How can a small protein grip a surface where greasy side chains, charged groups and open stretches of backbone lie side by side? Covering the nonpolar parts is favorable, but each polar group stripped of its water needs a new partner. That is the problem at this site on a pyridoxamine 5'-phosphate oxidase family protein from Arthrobacter, where a helix lies beside loops and strands.

The target sequence is: MPSSTTQLPADDCWKLFRSADFGRLGVIVESHPEIFPVNYVVDHGSLVFRSAPGTKLDAALANEVVMEVDGFNPDTSVAWSVVARGSAQRMISIDDVLESAMLPLFPWQSGEKNNFVRIVPTIVTGRRFVVPASARRGPGLSDSHRLRIE

The starting design, a minibinder of 91 residues, is: MKKERLKLEGGVLNIVSEYDEELGETEVVATYIAPVKKYLRALRRNRKKIKKALKEASGDTSENVEVDSYNVERVVGDDGNTYTVITIIKR

Predicted starting complex, target first:
């Protein structure tokens, strides 16, 4: 029987990473998993994001990290998720600094996100799957959703 | 305090060096400013000159100079034009 879930080849995973600019960074902080939202860009097979200084950034630099991005295409009813796992490093050499300054990564707010961090992935995985009509939140599903909240 | 201003193609590089007595270190602040419309071409053209100027101001002869921090932001100048500003701090 055909599966509703398909594992994606690496090239398709990178196409999906490039199609988005917002994801979820997974970090180990003192042996506990933590998740933060990040804006990112793809740069030559790596992911770059900006971060404020602090304990969570320090932990990301000390441990392996994951970046997860997902989406849904309403035209095809296809959901997808991509994950990159690897090491994070501050971009602090002058060559890295000048390269990162060419990236379209500007702070959401002024000030505190002055650390550019590169994730160099060792593993990239992805999945896509069709969302059944009975599970979708569309115009008809909006009515069903209100009834289910009861 | 030592100040240096270099007019580069498409932008301006300012370098300020100052000894910080509380830290016992020399701090170098390099600021490169270019109009948004010219920024990418200007940066690509001038990256070697910017790197050389930072190395000279800091006295760091290593092949891969590391910086303490940097920021990239957009600002509106007094002329109403928008500029991209790169600020690099090295100690």
């Amino acid at each position: 029987m055909p599966s509703s879930t398909t594992q994606l080849p690496a090239d398709d995973c990178w196409k999906l990473f490039r199609s988005a600019d917002f994801g979820r960074l997974g970090v180990i902080v003192e042996s506990h998993p933590e998740i933060f939202p990040v804006n990112y860009v793809v740069d030559h097979g790596s992911l770059v994001f900006r971060s404020a200084p602090g304990t969570k950034l320090d932990a990301a630099l000390a441990n392996e990290v994951v970046m997860e991005v997902d989406g849904f295409n309403p035209d095809t009813s296809v959901a997808w998720s991509v994950v990159a796992r690897g090491s994070a490093q501050r971009m602090i050499s002058i060559d890295d600094v000048l390269e990162s300054a060419m990236l379209p990564l500007f702070p959401w707010q002024s000030g505190e996100k002055n650390n550019f961090v590169r994730i160099v992935p060792t593993i990239v995985t992805g999945r896509r799957f069709v969302v059944p009509a009975s599970a979708r939140r569309g115009p008809g599903l909006s009515d069903s959703h209100r009834l289910r909240i009861e | 305090m030592k100040k240096e201003r270099l007019k580069l193609e498409g932008g301006v590089l300012n370098i300020v060096s100052e000894y910080d007595e509380e830290l016992g270190e020399t701090e170098v602040v390099a600021t490169y400013i270019a109009p948004v419309k010219k920024y990418l071409r200007a940066l690509r053209r001038n990256r070697k000159k910017i790197k050389k100027a930072l190395k000279e101001a800091s006295g760091d002869t290593s092949e891969n100079v590391e910086v303490d921090s940097y920021n990239v932001e957009r600002v509106v100048g007094d002329d109403g034009n928008t500029y991209t500003v790169i600020t690099i701090i090295k100690r």

Every structure and effect described here is computed rather than measured, with each outcome resting on how a predictive model rates the interface. Mutations are always in the binder, and each mutant is made from and compared with the parent sequence, meaning the best design so far.

Binder Lys51, in the first helix, lies against target Ile94 and forms a salt bridge with Asp95. True or false: would K51W boost the predicted affinity? False; it stays about level. Tryptophan keeps the Ile94 contact and gives up the salt bridge, which suggests that this charge pair is dispensable. Lys51 stays.

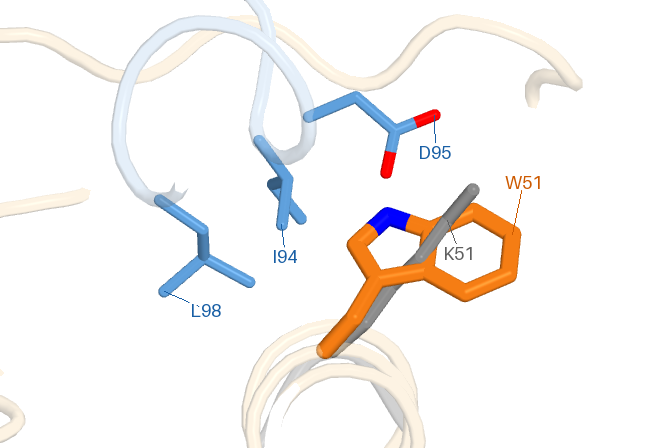
K51W is shown with target Ile94, Asp95 and Leu98, with the old side chain gray, the new one orange and target residues blue. Dashes in these pictures mark polar contacts in a single prediction; some don't hold up in repeat predictions, and the text doesn't count them.

Binder Asp68 uses its backbone to hydrogen-bond to target Arg90. After D68S, how well is the binder expected to bind? Probably about as well as before. Serine has no lasting contact with the target, so that bond seems to contribute little. The parent sequence is unchanged.

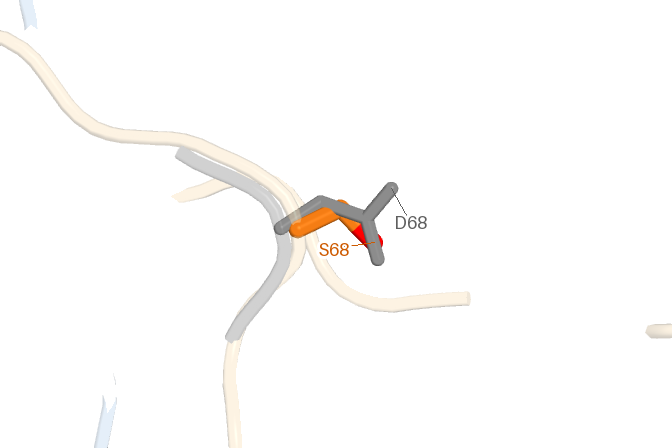
D68S is shown with no target residue near enough to draw.

Binder Tyr39, in the first helix, rests on target Ala101 and hydrogen-bonds to its backbone. How would you characterize the outcome of Y39H? Predicted binding improves, and this mutant becomes the parent sequence. Histidine keeps both interactions, while binder Tyr70 trades a hydrogen bond to target Ser100 for one to the backbone of Phe116 and also meets target Met91. The smaller ring may let the interface settle more comfortably.

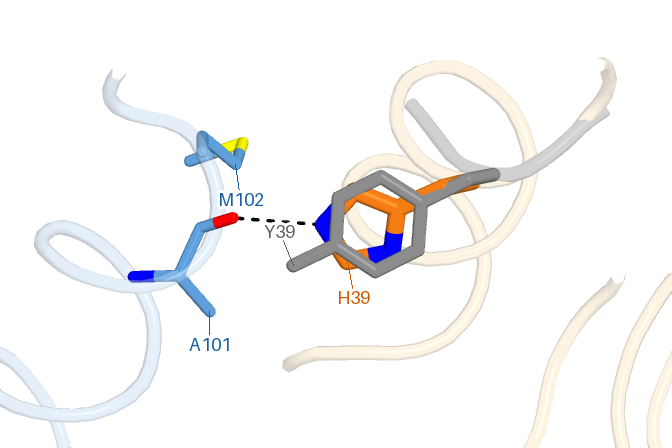
Y39H is shown beside target Ala101 and Met102.

Binder Glu66, in a loop, touches target Ile92, and binder Arg74, in the fourth strand, touches target Phe106. What would you expect E66M and R74Y together to do to binding, if anything? They are predicted to weaken it, and both are dropped. The old contacts persist and methionine adds target Ser93, so the contacts do not explain the loss.

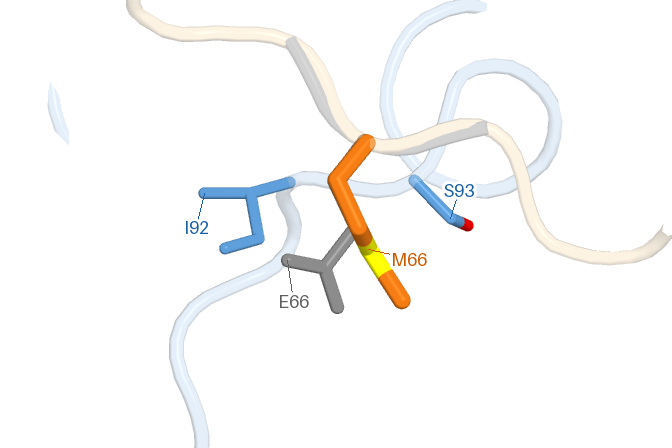
E66M is shown beside target Ile92 and Ser93.

Binder Val72, in the fourth strand, sits among target Ala101 and Phe116, with its backbone bonded to target Arg50. Binder Ile88, in the fifth strand, touches target Val97. True or false: would V72I with I88L raise the predicted affinity? True, by a large margin, and both enter the parent sequence. Ile72 also reaches target Phe106, whereas Leu88 only grazes Val97 and Leu98. This mutant alone cannot tell us which mutation helps.

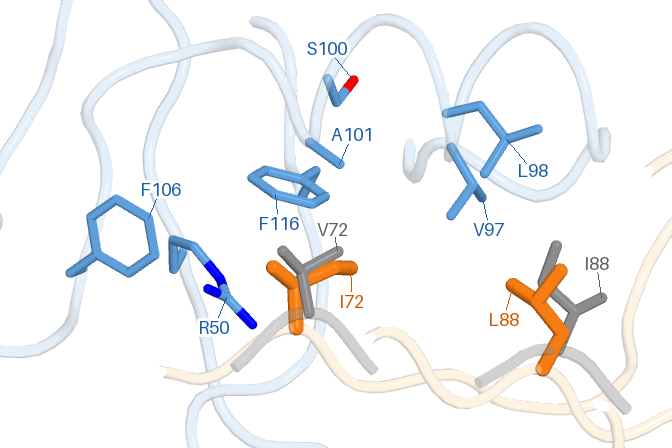
V72I and I88L are shown with target residues including Val97, Leu98, Ala101, Phe106 and Phe116.

Binder Tyr70, in the fourth strand, nestles among target Met91, Val97, Asn114, Asn115 and Phe116, hydrogen-bonding to the backbones of Met91 and Phe116. After Y70H, how well does the binder bind? Far less well, the prediction says, so tyrosine stays. Histidine touches Val97 and bonds to the Asn114 backbone, but it is probably too short to fill the pocket or reach tyrosine's other partners.

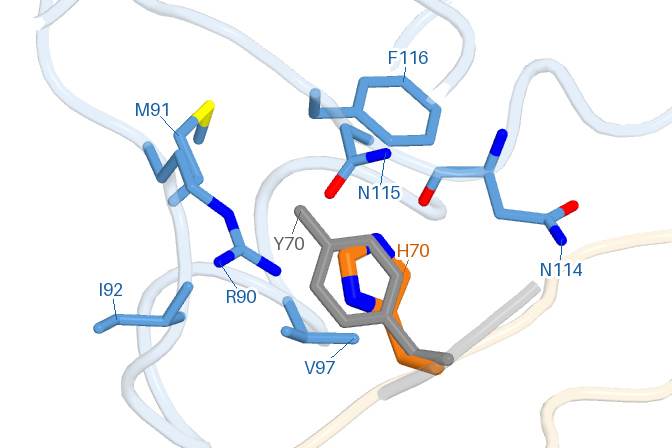
Y70H is shown with target residues including Met91, Val97, Asn114, Asn115 and Phe116.

Binder His39 hydrogen-bonds to the backbone of target Ala101. How would you describe the outcome of H39V? Modelled binding is impaired, and the mutant is set aside. Valine makes no persistent contact with the target. Its short hydrocarbon side chain cannot form a hydrogen bond, which likely accounts for the decline.

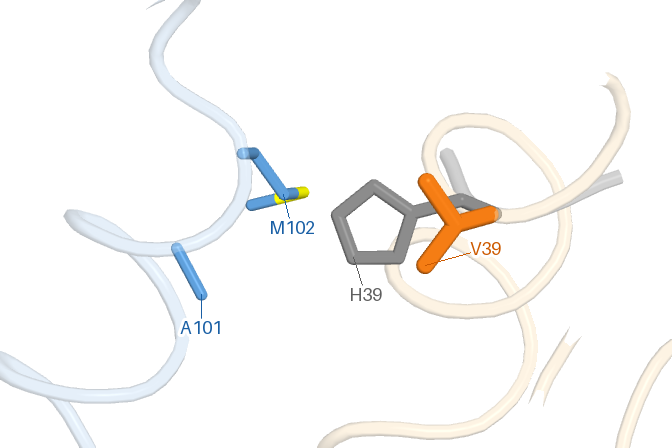
H39V is shown beside target Ala101 and Met102.

Binder Ile50, in the first helix, leans on target Leu98. What would you expect I50S to do to the strength of binding? It is predicted to weaken it greatly, so isoleucine remains. Serine loses touch with the target, and contacts shift elsewhere. The nonpolar bulk of isoleucine probably covers Leu98 and may also help seat the binder's helix.

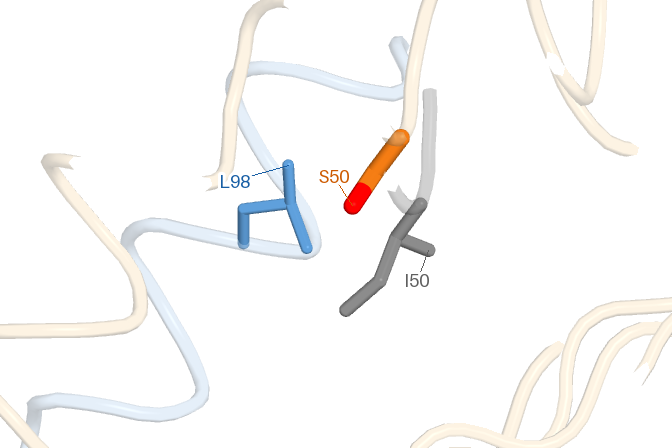
I50S is shown beside target Leu98.

Binder Ile72 fits against target Ala101, Phe106 and Phe116, with its backbone bonded to target Arg50. True or false: would I72F increase the computed affinity? False; it goes down, and the mutant is discarded. Phenylalanine additionally reaches target Val97, Ser100 and Pro107, but the Arg50 bond disappears. A bulky ring may push the strand out of position even as it touches more surface.

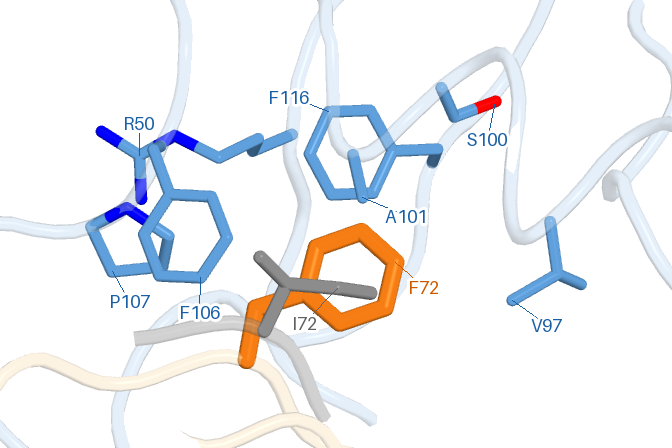
I72F is shown with target Arg50, Val97, Ser100, Ala101, Phe106, Pro107 and Phe116.

Binder His39 bonds to the target's Ala101 backbone, and binder Ile86, in the fifth strand, touches target Leu98. After H39I and I86F, how well is the binder predicted to bind? Much less well, and neither is kept. Ile39 has no stable contact, while Phe86 lies on target Val97 and Ala101 instead of Leu98. A missing hydrogen bond and crowding by the ring could both contribute.

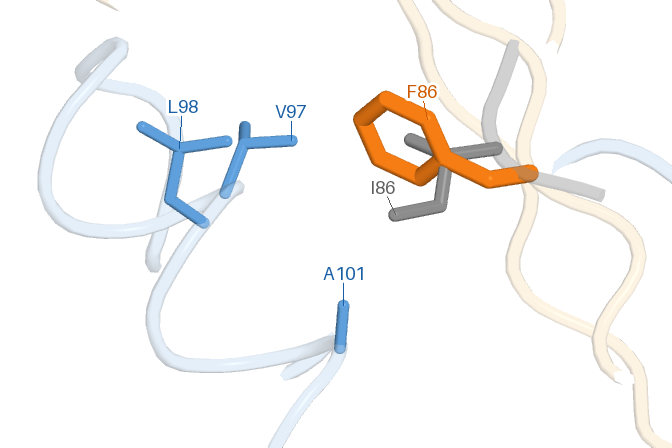
I86F is shown with target Val97, Leu98 and Ala101.

Binder Tyr70 links the backbones of target Met91 and Phe116 while its ring lies against Val97 and nearby residues. How would you characterize the outcome of Y70I? Predicted binding is severely impaired, and the parent sequence stands. Isoleucine still touches Val97 and Phe116, but this position's hydrogen bonds vanish, as does the bond from binder Ile72 to target Arg50. Nonpolar contact alone appears insufficient here.

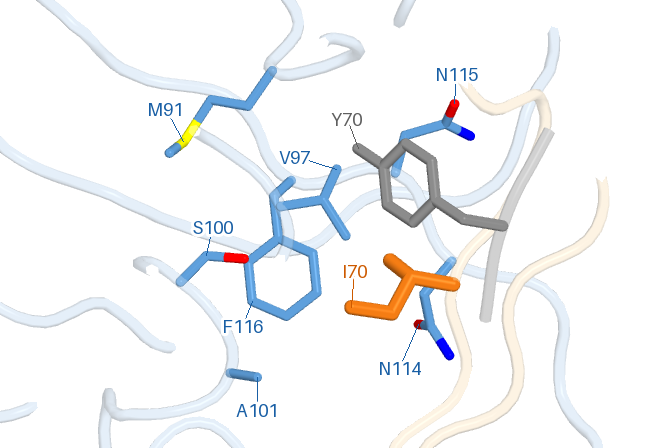
Y70I is shown with target residues including Met91, Val97, Asn114 and Phe116.

Return to binder His39 and its bond to the target's Ala101 backbone. What would you expect H39I to do on its own? It is predicted to weaken binding and is not kept. Like valine, isoleucine fails to engage the target, presumably for want of a polar group. The loss is smaller than with I86F present, suggesting that phenylalanine adds harm in that pair.

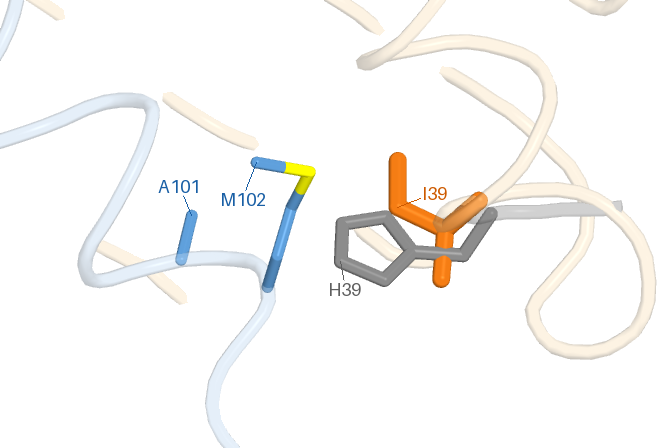
H39I is shown beside target Ala101 and Met102.

Methionine offers a longer, flexible side chain where binder His39 bonds to target Ala101. True or false: would H39M boost the predicted affinity? False; it falls sharply, and histidine stays. Methionine finds no settled contact, and binder Leu43 also loses hold of Ala101. Length and flexibility apparently cannot replace the hydrogen bond.

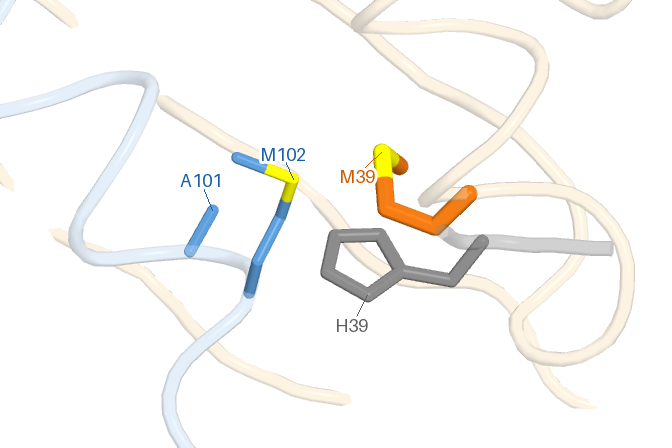
H39M is shown beside target Ala101 and Met102.

Binder Ile72 meets target Ala101, Phe106 and Phe116 with its side chain and target Arg50 with its backbone. After I72S, how well is the binder expected to bind? Far less well, so the mutation is dropped. Serine merely brushes target Pro107, Ser110 and Asn114, and the Arg50 bond is gone. A small polar side chain probably cannot anchor the strand on this greasy patch.

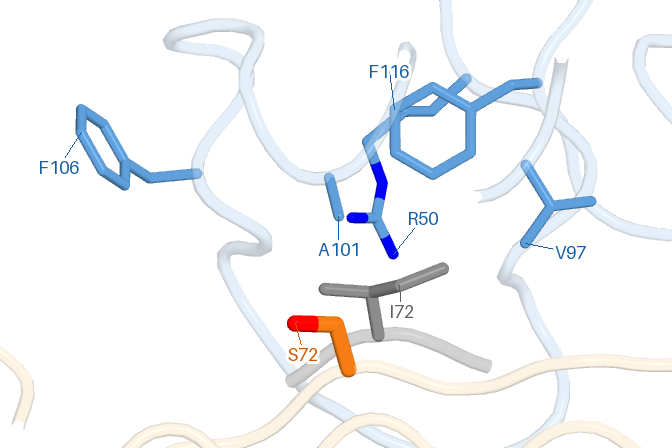
I72S is shown with target Arg50, Val97, Ala101, Phe106 and Phe116.

Trimming a carbon from binder Ile72 restores the original valine at that same patch of target Ala101, Phe106 and Phe116. How would you describe the outcome of I72V? Predicted binding improves, and this mutant becomes the parent sequence. Valine keeps all of isoleucine's partners, perhaps with less crowding. The large gain from V72I with I88L can now be credited to I88L, although leucine's faint target contacts do not explain it.

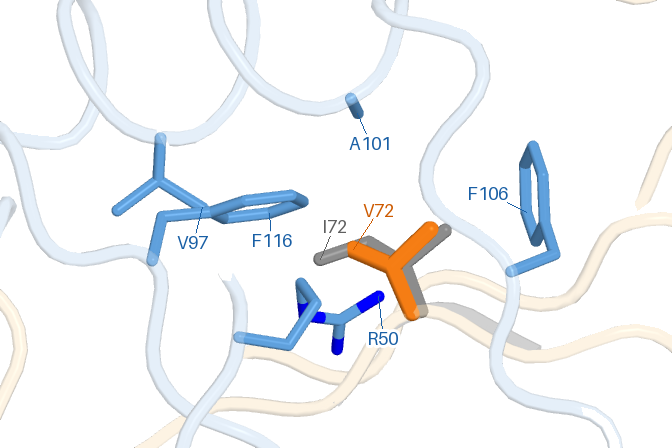
I72V is shown with target Arg50, Val97, Ala101, Phe106 and Phe116.

Binder Val72 now holds target Ala101, Phe106 and Phe116, along with the backbone bond to target Arg50. What would you expect V72L to do to binding, if anything? It is predicted to weaken it, so valine remains. Leucine has the same partners, but binder Arg47 and Tyr70 lose hydrogen bonds to target Asp95 and Asn114, respectively. Its longer, differently branched shape may disturb the wider fit.

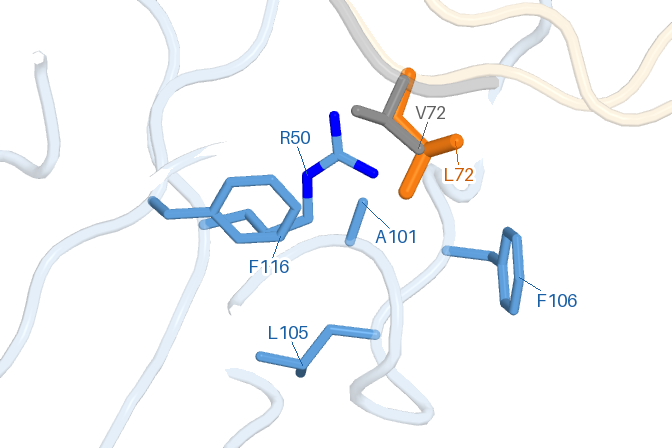
V72L is shown with target Arg50, Ala101, Leu105, Phe106 and Phe116.

Binder Glu66 lies along target Ile92 and Ser93. True or false: would E66M alone raise the modelled affinity? False; it stays about level, and glutamate is retained. Methionine touches the same residues, so charge seems unimportant here. This points to R74Y as the likely cause of the earlier pair's loss, though the parent sequence has changed since then.

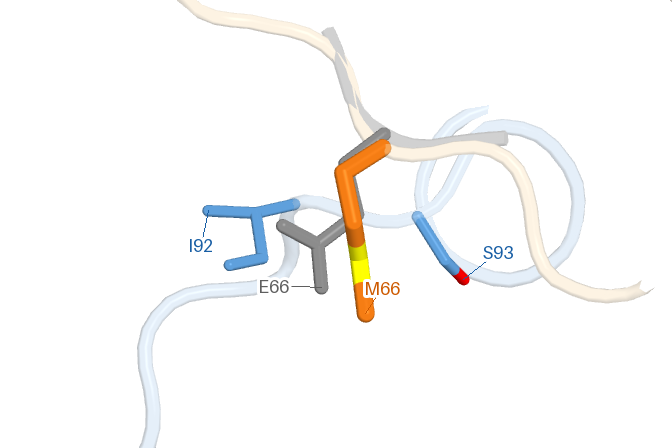
E66M is shown beside target Ile92 and Ser93.

Binder Arg47, in the first helix, forms a salt bridge with target Glu99, bonds to the Asp95 backbone and touches Met102. After R47E, how well is the binder predicted to bind? About as well as before, and arginine stays. Glutamate loses those interactions and puts a negative charge near Glu99, so the contacts do not explain the tolerance. Surrounding water may soften both attraction and repulsion.

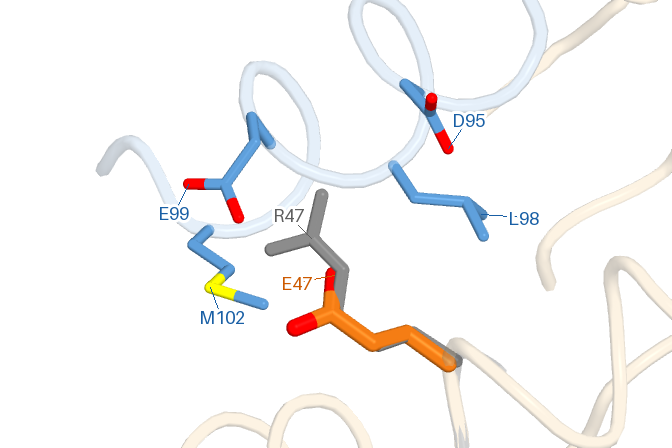
R47E is shown with target Asp95, Leu98, Glu99 and Met102.

The best design overall carries Y39H and I88L. It is predicted to bind far better than the starting design, and its interface is modelled with confidence.

Its sequence is: MKKERLKLEGGVLNIVSEYDEELGETEVVATYIAPVKKHLRALRRNRKKIKKALKEASGDTSENVEVDSYNVERVVGDDGNTYTVITLIKR

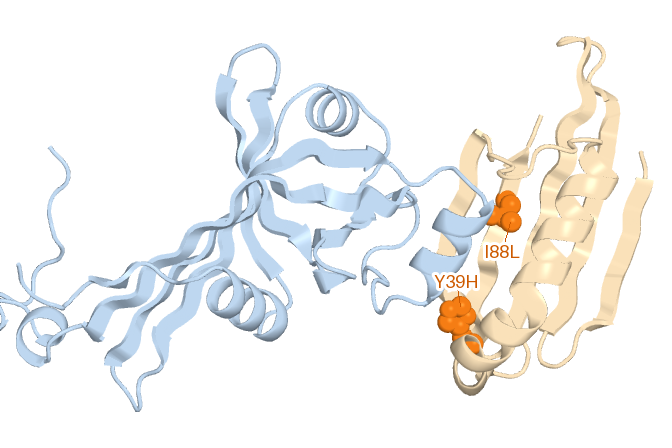
The whole final complex is shown with the target pale blue, the binder pale orange and the side chains that differ from the start as orange spheres.

What, then, does this target want? The predictions favor a binder that covers the nonpolar face of the target helix, including Leu98, Ala101 and Met102, with side chains such as binder Leu43 and Ile50, while also satisfying nearby backbone groups. Binder Val65 and Val67 pair with the backbone of target Ile94 and Ile92, though no mutant tests them.

At binder position 70, the predictions favor tyrosine, which combines a broad ring with the reach to bond to the backbones of target Met91 and Phe116. Position 39 calls for a hydrogen bond to the target's Ala101 backbone, with histidine preferred to tyrosine. Position 72 does best with compact, nonpolar valine against target Ala101, Phe106 and Phe116, and position 88 prefers leucine to isoleucine.

The predictions argue against nonpolar replacements at binder position 39, histidine or isoleucine at 70, serine at 50 or 72, extra bulk at 72, and probably the aromatic rings tried at 74 and 86. Changing the charge at 47, 51, 66 or 68 individually makes little computed difference, so close nonpolar fit and well-placed hydrogen bonds appear to matter more here than salt bridges.